Side-chain preferences of a nanobody against a bacterial nucleotidyltransferase domain

The target is a bacterial nucleotidyltransferase domain-containing protein, possibly a single domain of it: MTMLIQVDEHLATQEITPELLDYIVQKIVREINPQKIILFGSRARGDFRPDSDIDLFIVYDGEEPNRTVLRRLGHLLWGYPFGVDMIVNKPEQVRQNLEGRNPLYLYHIFQDGMVLYERR

The starting binder is a nanobody, numbered sequentially along its chain: EVQLVESGGGLVQPGGSLRLSCVGSGRNVSLMPRGWYRQAPGQEPEFLARISFPGKTEYADSVKGRFTISRDLAKSTVYLQMDYLKPEDTAVYYCNAENPLSGFDAWGQGTQVTVSS

This is the structural model for those sequences.
């Protein structure tokens, strides 16, 4: 079966603005209804280069396996002029890594990050 | 360095309206939750409203229905529309930006709102 590739013109840009980030967040929310989305990495710290990836940490509390969710999000977001790198975790994985004092979770995501979305 | 500057305060008659602005500058200020607080002389500071990056809003019961928070992401600016103002709304109004993950918190210098006949 031949897959149709649709270009989302809102994503066809190299300029990473707050408006683009908001659009990306809304697209993720509509696709998977996550619990939380956190921007991390250089763009959250403010030491990014213009070509730095958008690093997103996504807390997903639904039933699908994380790699299935990541594949779905990749179909929405990969292949555009900007780079996006995504980590998908279940809430239990987040809890276990924080309790285990994993430095990536403690500092780079949950201290240096910026919450872009939280379901309440 | 995150900086916030409030404007739009002034003298207004009871029942009147006023719109406050809070212009933000600095690293990632447009991504931060932004809020409005007020403090009258001799009173505890009072939370009024907050808007998150995705646009979700929260209001204190005391102002719900009269005050409206909004924002312009391109200008890094947050607004507080205040309608049906009462003398008890007289206070210095502050905006803030916060990062709940790091505990970061930045505040403007405030703008005076006076509601009197």
């Amino acid at each position: 079966m031949t897959m149709l590739i649709q270009v989302d013109e809102h994503l066809a840009t190299q300029e990473i603005t707050p408006e683009l980030l908001d659009y990306i967040v809304q697209k993720i929310v509509r696709e998977i209804n996550p619990q939380k989305i956190i921007l991390f990495g250089s763009r959250a710290r403010g030491d990014f280069r213009p070509d730095s990836d958008i690093d997103l940490f996504i807390v997903y509390d639904g039933e699908e396996p994380n790699r299935t969710v990541l594949r779905r999000l990749g179909h929405l977001l990969w292949g555009y002029p900007f780079g996006v790198d995504m980590i998908v975790n279940k809430p239990e994985q987040v809890r276990q890594n924080l309790e285990g004092r994993n430095p990536l979770y403690l500092y780079h995501i949950f201290q240096d990050g910026m919450v872009l979305y939280e379901r309440r | 360095e995150v900086q916030l500057v409030e404007s739009g305060g002034g003298l207004v008659q009871p029942g009147g309206s006023l719109r406050l602005s809070c212009v933000g500058s600095g690293r990632n200020v447009s991504l931060m939750p932004r809020g409005w607080y007020r403090q009258a002389p001799g009173q505890e500071p009072e939370f009024l409203a907050r808007i998150s990056f995705p646009g979700k809003t929260e209001y204190a019961d005391s102002v719900k229905g009269r005050f409206t928070i909004s924002r312009d992401l391109a200008k890094s600016t947050v607004y507080l529309q205040m309608d049906y103002l009462k003398p008890e709304d007289t206070a210095v109004y502050y905006c803030n930006a916060e990062n709940p993950l790091s505990g970061f918190d930045a505040w403007g210098q405030g703008t005076q709102v006076t509601v009197s006949s």

The site spans the target helix bearing Pro18, Leu21 and Asp22, the stretch from Arg43 to Gly46, and the C-terminal segment from Phe110 onward, which includes a largely hydrophobic strand. The nanobody's CDR1 and CDR2 reach the helix and this strand, while CDR3 lies near target Phe110. All structures and binding changes come from a prediction model, not from measurement. Each variant is built on, and compared with, the best design so far, called the incumbent.

The first variant makes the edit Leu101Ala in CDR3, where the leucine rests against target Ile38, Phe110, Gly113 and Val115. The predicted loss is large, and the model cannot place the binder reliably. A methyl group probably leaves too much of this hydrophobic patch uncovered.

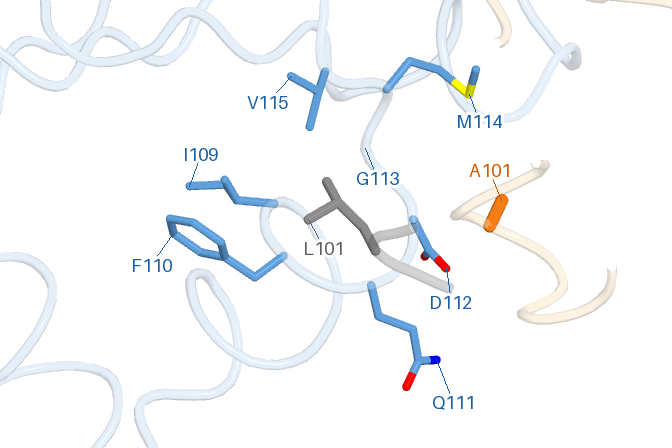
Leu101Ala laid onto the incumbent's pose near target Phe110, Gly113 and Val115, with the old side chain gray, the new one orange and target residues blue. In every panel, a dashed line is a polar contact in that particular model; some don't hold up in repeat predictions, and the text doesn't count them.

The next variant combines Ser30Ala, Pro54Ile and Ser102Asn. Ser30 in CDR1 touches target Pro18, Pro54 in CDR2 meets target Leu116 and Tyr117, and Ser102 in CDR3 only grazes target Gln111. Predicted binding is improved, and all three edits are carried forward. Ala30 stays against Pro18, Ile54 bridges Val25 and Tyr117, and Asn102 hydrogen-bonds to the Gln111 backbone. Added nonpolar contact and the new bond may both help, but their shares cannot be separated.

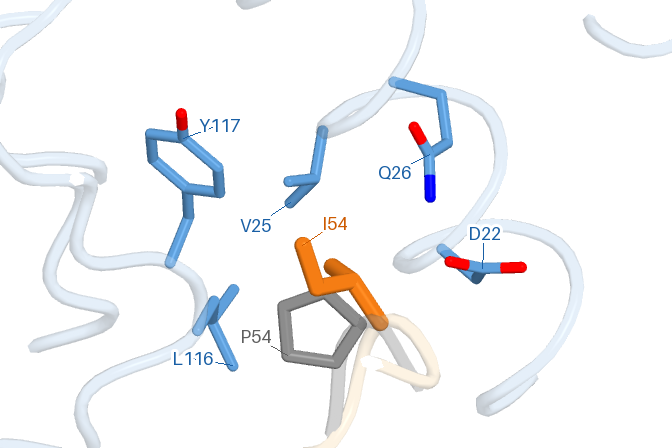
Pro54Ile beside target Val25, Leu116 and Tyr117.

Phe53Ile, Ile54Tyr and Leu101Trp are then made together. Phe53 in CDR2 sits among target Pro18, Leu21, Asp22 and Leu116, Ile54 lies against target Val25 and Tyr117, and Leu101 covers the Phe110 patch. The variant scores far below the incumbent, with no dependable binding geometry. The side chains remain largely hydrophobic, so shape is a plausible problem, though no single edit can be blamed.

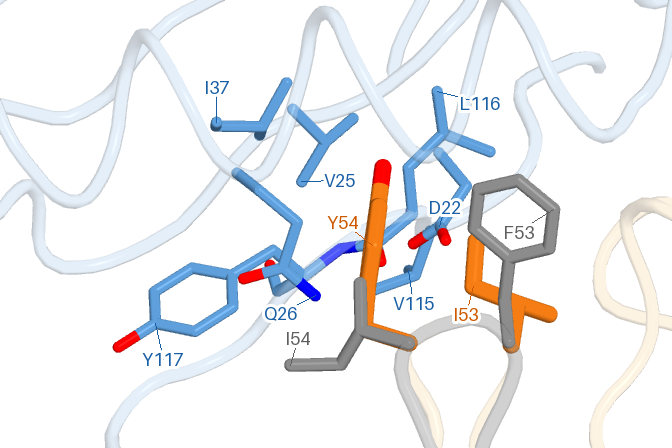
Ile54Tyr and Phe53Ile laid onto the incumbent's pose near target Asp22, Val25, Leu116 and Tyr117.

Lys56Glu reverses the charge of a CDR2 residue that hydrogen-bonds to the backbone of target Arg119. The result is a predicted gain, and this variant becomes the incumbent. Glu56 only brushes target Tyr117 and Glu118, but contacts appear elsewhere: binder Asn28 meets target Met114, the Ile54 backbone bonds to target Gln26, and binder Arg71 forms a salt bridge with target Asp22. Removing a positive charge near the target's terminal arginines may let the binder settle better.

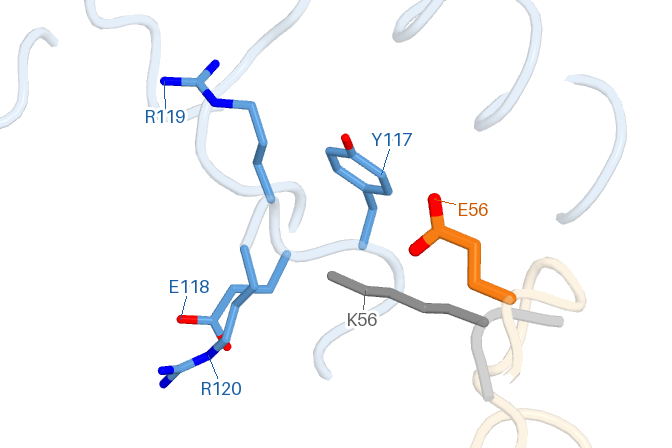
Lys56Glu beside target Tyr117, Glu118, Arg119 and Arg120.

Leu101Ala returns on this new background, where the leucine touches target Met114 as well as Ile38, Phe110, Gly113 and Val115. Predicted binding is reduced. The binder now holds a pose, but Ala101 barely reaches Phe110, Gly113 and Val115. Although binder Asn99 picks up Met114, that apparently does not replace the surface the leucine buries.

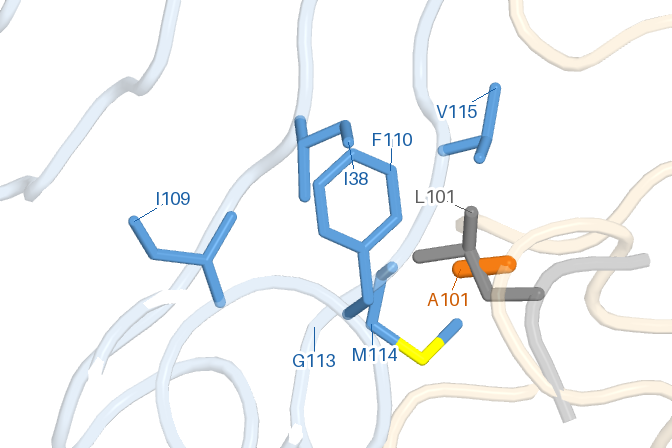
Leu101Ala among target Ile38, Phe110, Met114 and Val115.

Phe53Ile is next made alone, replacing the ring lodged between the target helix and Leu116. The predicted effect is strongly negative, and no reliable complex emerges. Isoleucine is shorter and branches close to the backbone, so it probably cannot fill the same space. This edit could by itself account for the result of the earlier combination containing it.

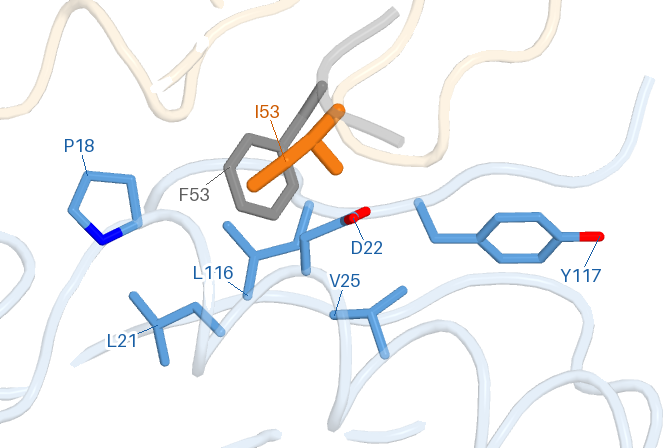
Phe53Ile among target Pro18, Leu21, Asp22 and Leu116.

Another variant joins Asn28His, Phe53Leu and Glu56Phe. Asn28 in CDR1 hydrogen-bonds to the backbone of target Arg43 and Ala44 and touches Met114, Phe53 lies between helix and strand, and Glu56 skims target Tyr117 and Glu118. A large predicted loss follows, with the binder's placement uncertain. Losing the amide at 28 and the ring at 53 may weaken two anchors at once.

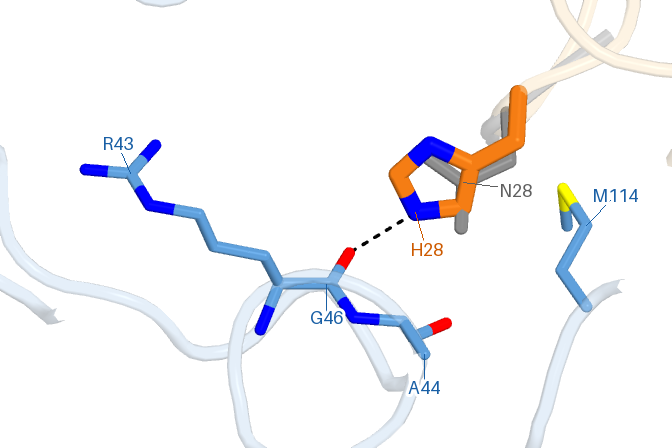
Asn28His near target Arg43, Ala44, Gly46 and Met114.

Arg27Lys, Phe53Ile and Leu101Asn alter all three loops. Arg27 in CDR1 bonds to the backbone of target Arg45 and lies along Arg45 and Gly46, while Phe53 and Leu101 occupy their hydrophobic patches. Predicted binding is sharply reduced, and the model settles on no pose. Phe53Ile is sufficient for this, and a polar amide at 101 probably suits its patch poorly. Little can be learned about Lys27.

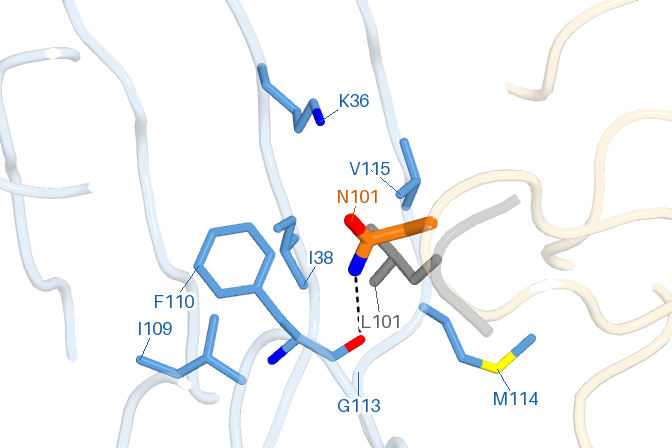
Leu101Asn near target Ile38, Phe110, Met114 and Val115.

The following variant carries Arg27Tyr, Glu56Lys and Asn102Asp. Arg27 and Asn102 bond to the target backbone at Arg45 and Gln111 respectively, and Glu56 lies loosely by target Tyr117 and Glu118. It scores far below the incumbent and lacks a trustworthy pose. Lys56 undoes an earlier predicted gain, and aspartate cannot donate a side-chain hydrogen bond as asparagine can, so several causes are possible.

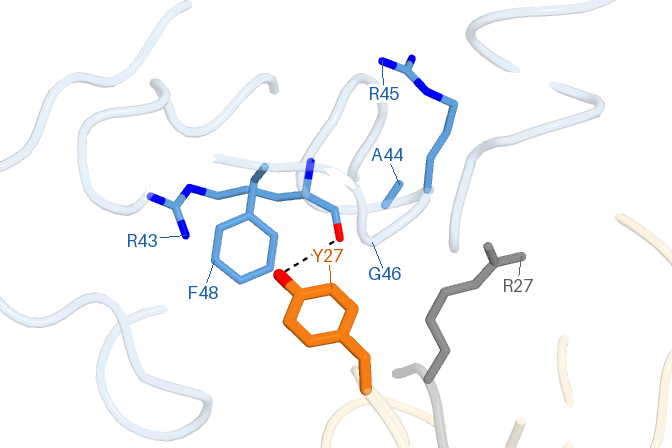
Arg27Tyr near target Arg43, Arg45, Gly46 and Phe48.

Ile54Arg puts a charge where the isoleucine touches target Val25 and Tyr117 and bonds through its backbone to Gln26. The predicted effect is negative. Arg54 still reaches these residues, and adds a salt bridge and a hydrogen bond to target Asp22. However, binder Arg71 loses its own bridge to Asp22, and binder Asn28 and Leu101 lose target Met114. The new arginine seems merely to take over an existing pairing while disturbing the fit.

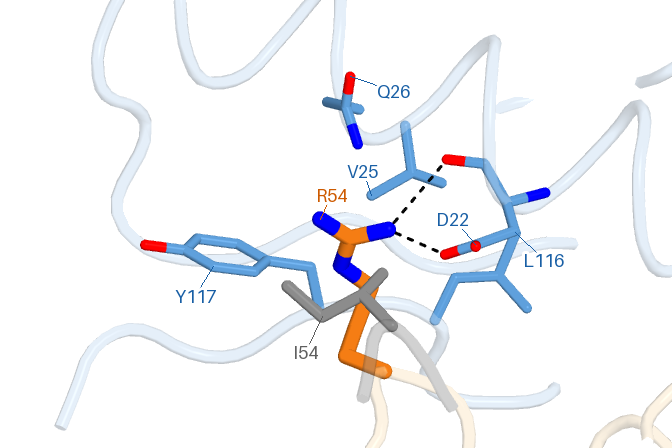
Ile54Arg beside target Asp22, Val25, Gln26 and Tyr117.

Asn102His replaces the amide that bonds to the backbone of target Gln111. This gives a predicted loss. Histidine keeps the bond and leans against Gln111, but binder Met32 and Leu101 both part from target Met114. The bulkier ring may push neighboring residues off the strand.

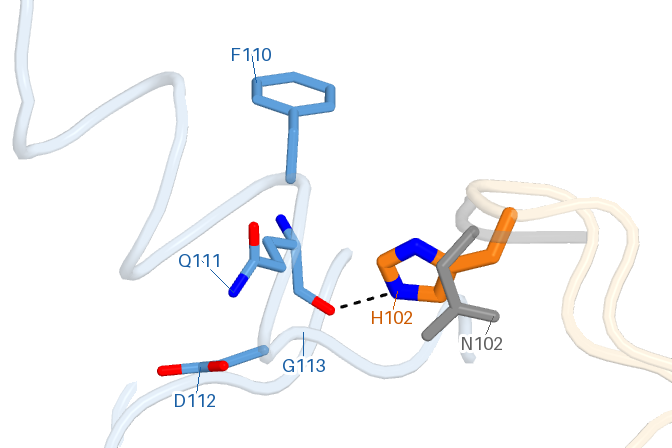
Asn102His beside target Phe110, Gln111 and Gly113.

Phe53Gly removes the side chain that contacts target Pro18, Leu21, Asp22 and Leu116. The predicted loss is large, and the docking becomes unreliable. Glycine presumably leaves a cavity at the center of the interface and may also loosen CDR2.

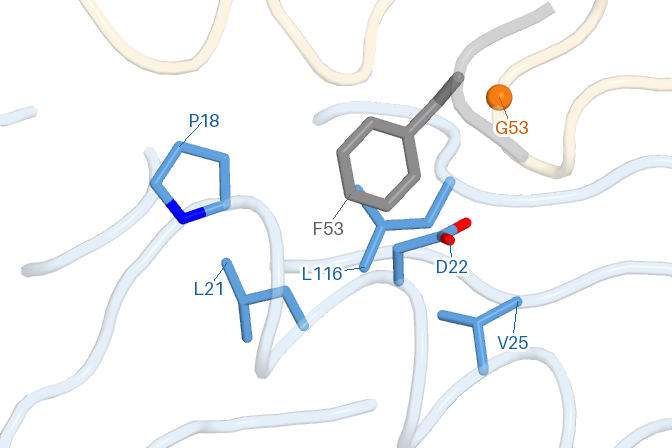
Phe53Gly among target Pro18, Leu21, Asp22 and Leu116.

Asn28Leu, Ala30Asn and Leu31Ile all fall in CDR1. Asn28 bonds to the backbone of target Arg43 and Ala44, Ala30 touches target Pro18, and Leu31 contacts target Pro18, Leu21 and Leu116. Predicted binding is greatly reduced. Leu28 lies along Ala44 to Gly46 without the hydrogen bonds, Asn30 stays on Pro18, and Ile31 reaches only Met114. Binder Arg27 gains bonds to the backbone of target Gly46 and Phe48, but Phe53 loses Pro18, and the Gln26 bond and Asp22 salt bridge disappear. Together the edits appear to draw the binder away from the helix.

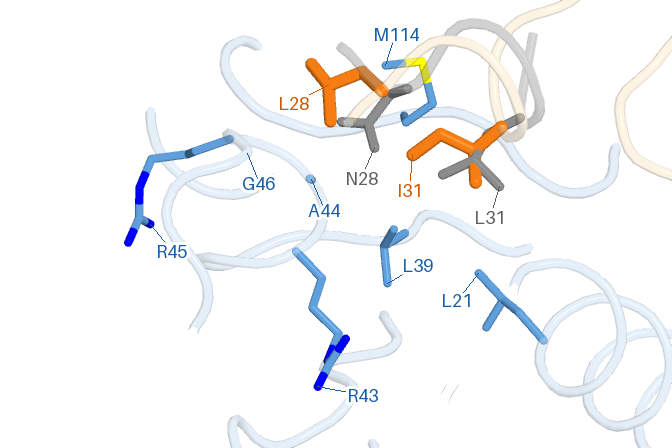
Leu31Ile and Asn28Leu near target Leu21, Arg43, Ala44 and Met114.

Asn28Val, Phe53Tyr and Ile54Asn come next, changing the amide bonded to target Arg43 and Ala44, the ring beside target Leu21, and the side chain against target Val25 and Tyr117. The predicted effect is strongly negative, leaving no credible pose. Valine cannot make the amide's bonds, and the other edits bring polar groups to largely nonpolar surfaces. Any of these could be responsible.

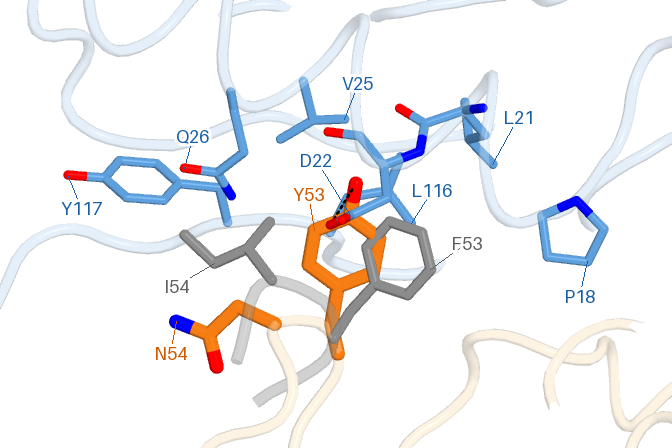
Phe53Tyr and Ile54Asn near target Leu21, Asp22, Val25 and Tyr117.

Phe53Leu is now made alone, at the ring spanning target Pro18, Leu21, Asp22 and Leu116. The variant scores below the incumbent. Leu53 keeps all these partners except Pro18, and the Ile54 backbone loses its bond to target Gln26. Leucine branches at the same carbon as phenylalanine, which may explain why it preserves a pose where isoleucine and glycine do not, while still underfilling the space.

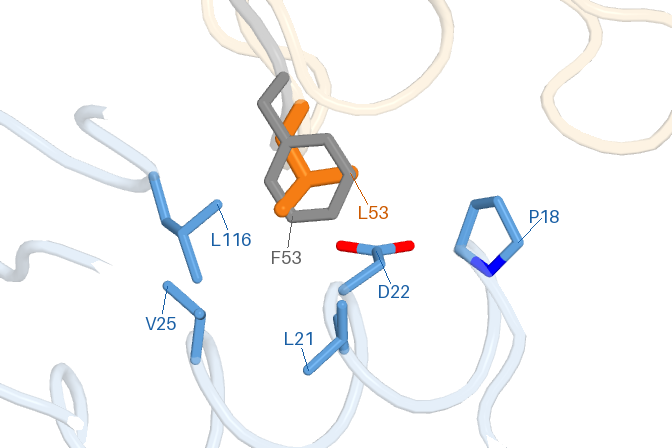
Phe53Leu among target Pro18, Leu21, Asp22 and Leu116.

Ser52Thr, Glu56Phe and Glu58Asp revise CDR2. Neither Ser52 nor Glu58 has a lasting target contact, and Glu56 only brushes target Tyr117 and Glu118. Predicted binding is improved, and the three edits enter the incumbent. Thr52 still has no steady partner, but Phe56 lies against Tyr117 and Arg120, and Asp58 forms a salt bridge with Arg120. Pairing an aromatic ring and an acid with this target arginine may outweigh the loss of the Gln26 bond, the Asp22 bridge and the contact between Leu101 and Met114. No edit is isolated here.

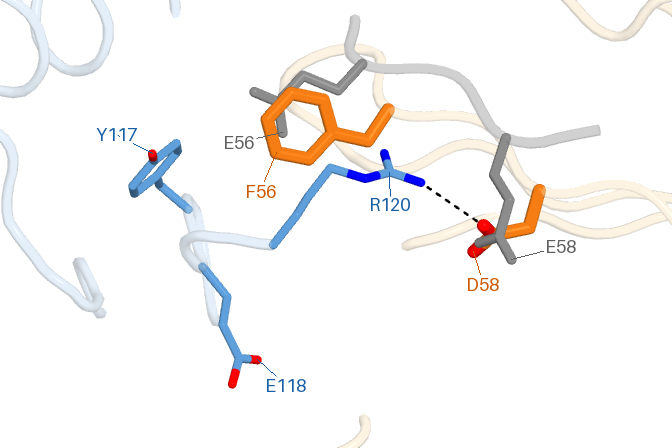
Glu56Phe and Glu58Asp beside target Tyr117, Glu118 and Arg120.

Ile54Phe enlarges a side chain that now touches target Val25, Gln26 and Tyr117. It brings a predicted gain and is carried forward. Phe54 keeps those partners and extends to target Val29, one turn further along the helix. The uncharged ring probably covers more of the nonpolar surface between helix and strand.

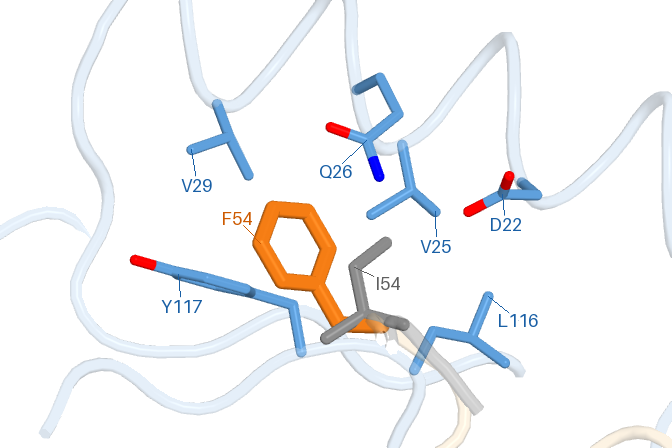
Ile54Phe among target Val25, Gln26, Val29 and Tyr117.

Arg27Tyr, Phe54Asn and Phe56Gln are then combined. Arg27 bonds to the backbone of target Arg45 and touches Gly46, Phe54 spans the helix and target Tyr117, and Phe56 meets target Tyr117 and Arg120. Predicted binding is reduced. Tyr27 bonds to the backbone of target Arg43 and extends to Phe48. Asn54 retains only Tyr117, while Gln56 leaves that residue, stays by Arg120 and bonds to the Glu118 backbone. The new contacts apparently fail to compensate for the two lost rings, though the effect of Tyr27 alone is unknown.

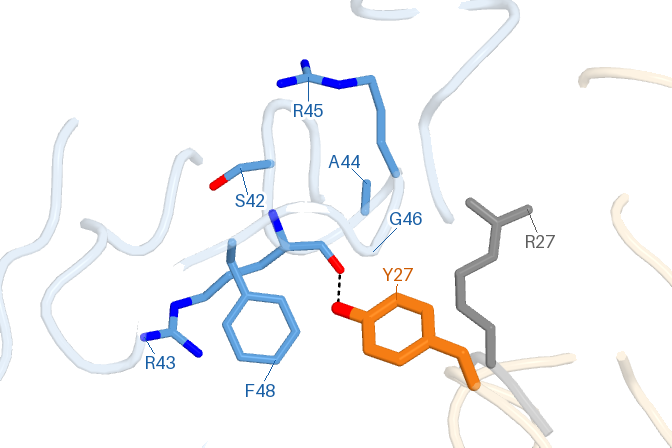
Arg27Tyr beside target Arg43, Arg45, Gly46 and Phe48.

The best design overall is the one completed by Ile54Phe. It differs from the start by Ser30Ala, Ser52Thr, Pro54Phe, Lys56Phe, Glu58Asp and Ser102Asn, and scores far above it, with a confidently predicted interface.

Its sequence is: EVQLVESGGGLVQPGGSLRLSCVGSGRNVALMPRGWYRQAPGQEPEFLARITFFGFTDYADSVKGRFTISRDLAKSTVYLQMDYLKPEDTAVYYCNAENPLNGFDAWGQGTQVTVSS

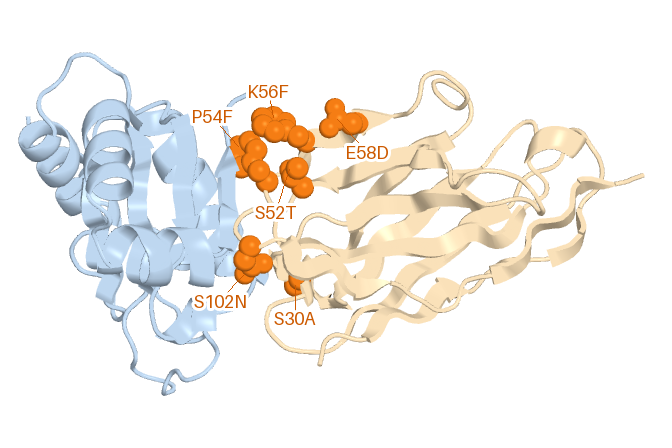
The final complex, with the target pale blue, the binder pale orange and side chains that differ from the start as orange spheres.

Against this target, the predictions favor well-fitted hydrophobic side chains bordered by polar contacts. The clearest preferences are phenylalanine at binder position 53, between target Pro18, Leu21 and Leu116, and leucine at 101, over target Ile38, Phe110 and Val115. At 54, phenylalanine is favored for reaching target Val25, Val29 and Tyr117. Evidence from combined edits also supports binder Leu31 beside Phe53, and Phe56 with Asp58 around target Arg120. At the edges, the favored design uses binder Arg27, Asn28, Asn99 and Asn102 to hydrogen-bond to the target backbone, although only position 102 is varied alone.

The predictions argue against shrinking the side chain at 53 or 101, placing arginine at 54 or lysine at 56, and enlarging 102 to histidine. They favor a new polar contact mainly when the hydrophobic fit around it is preserved.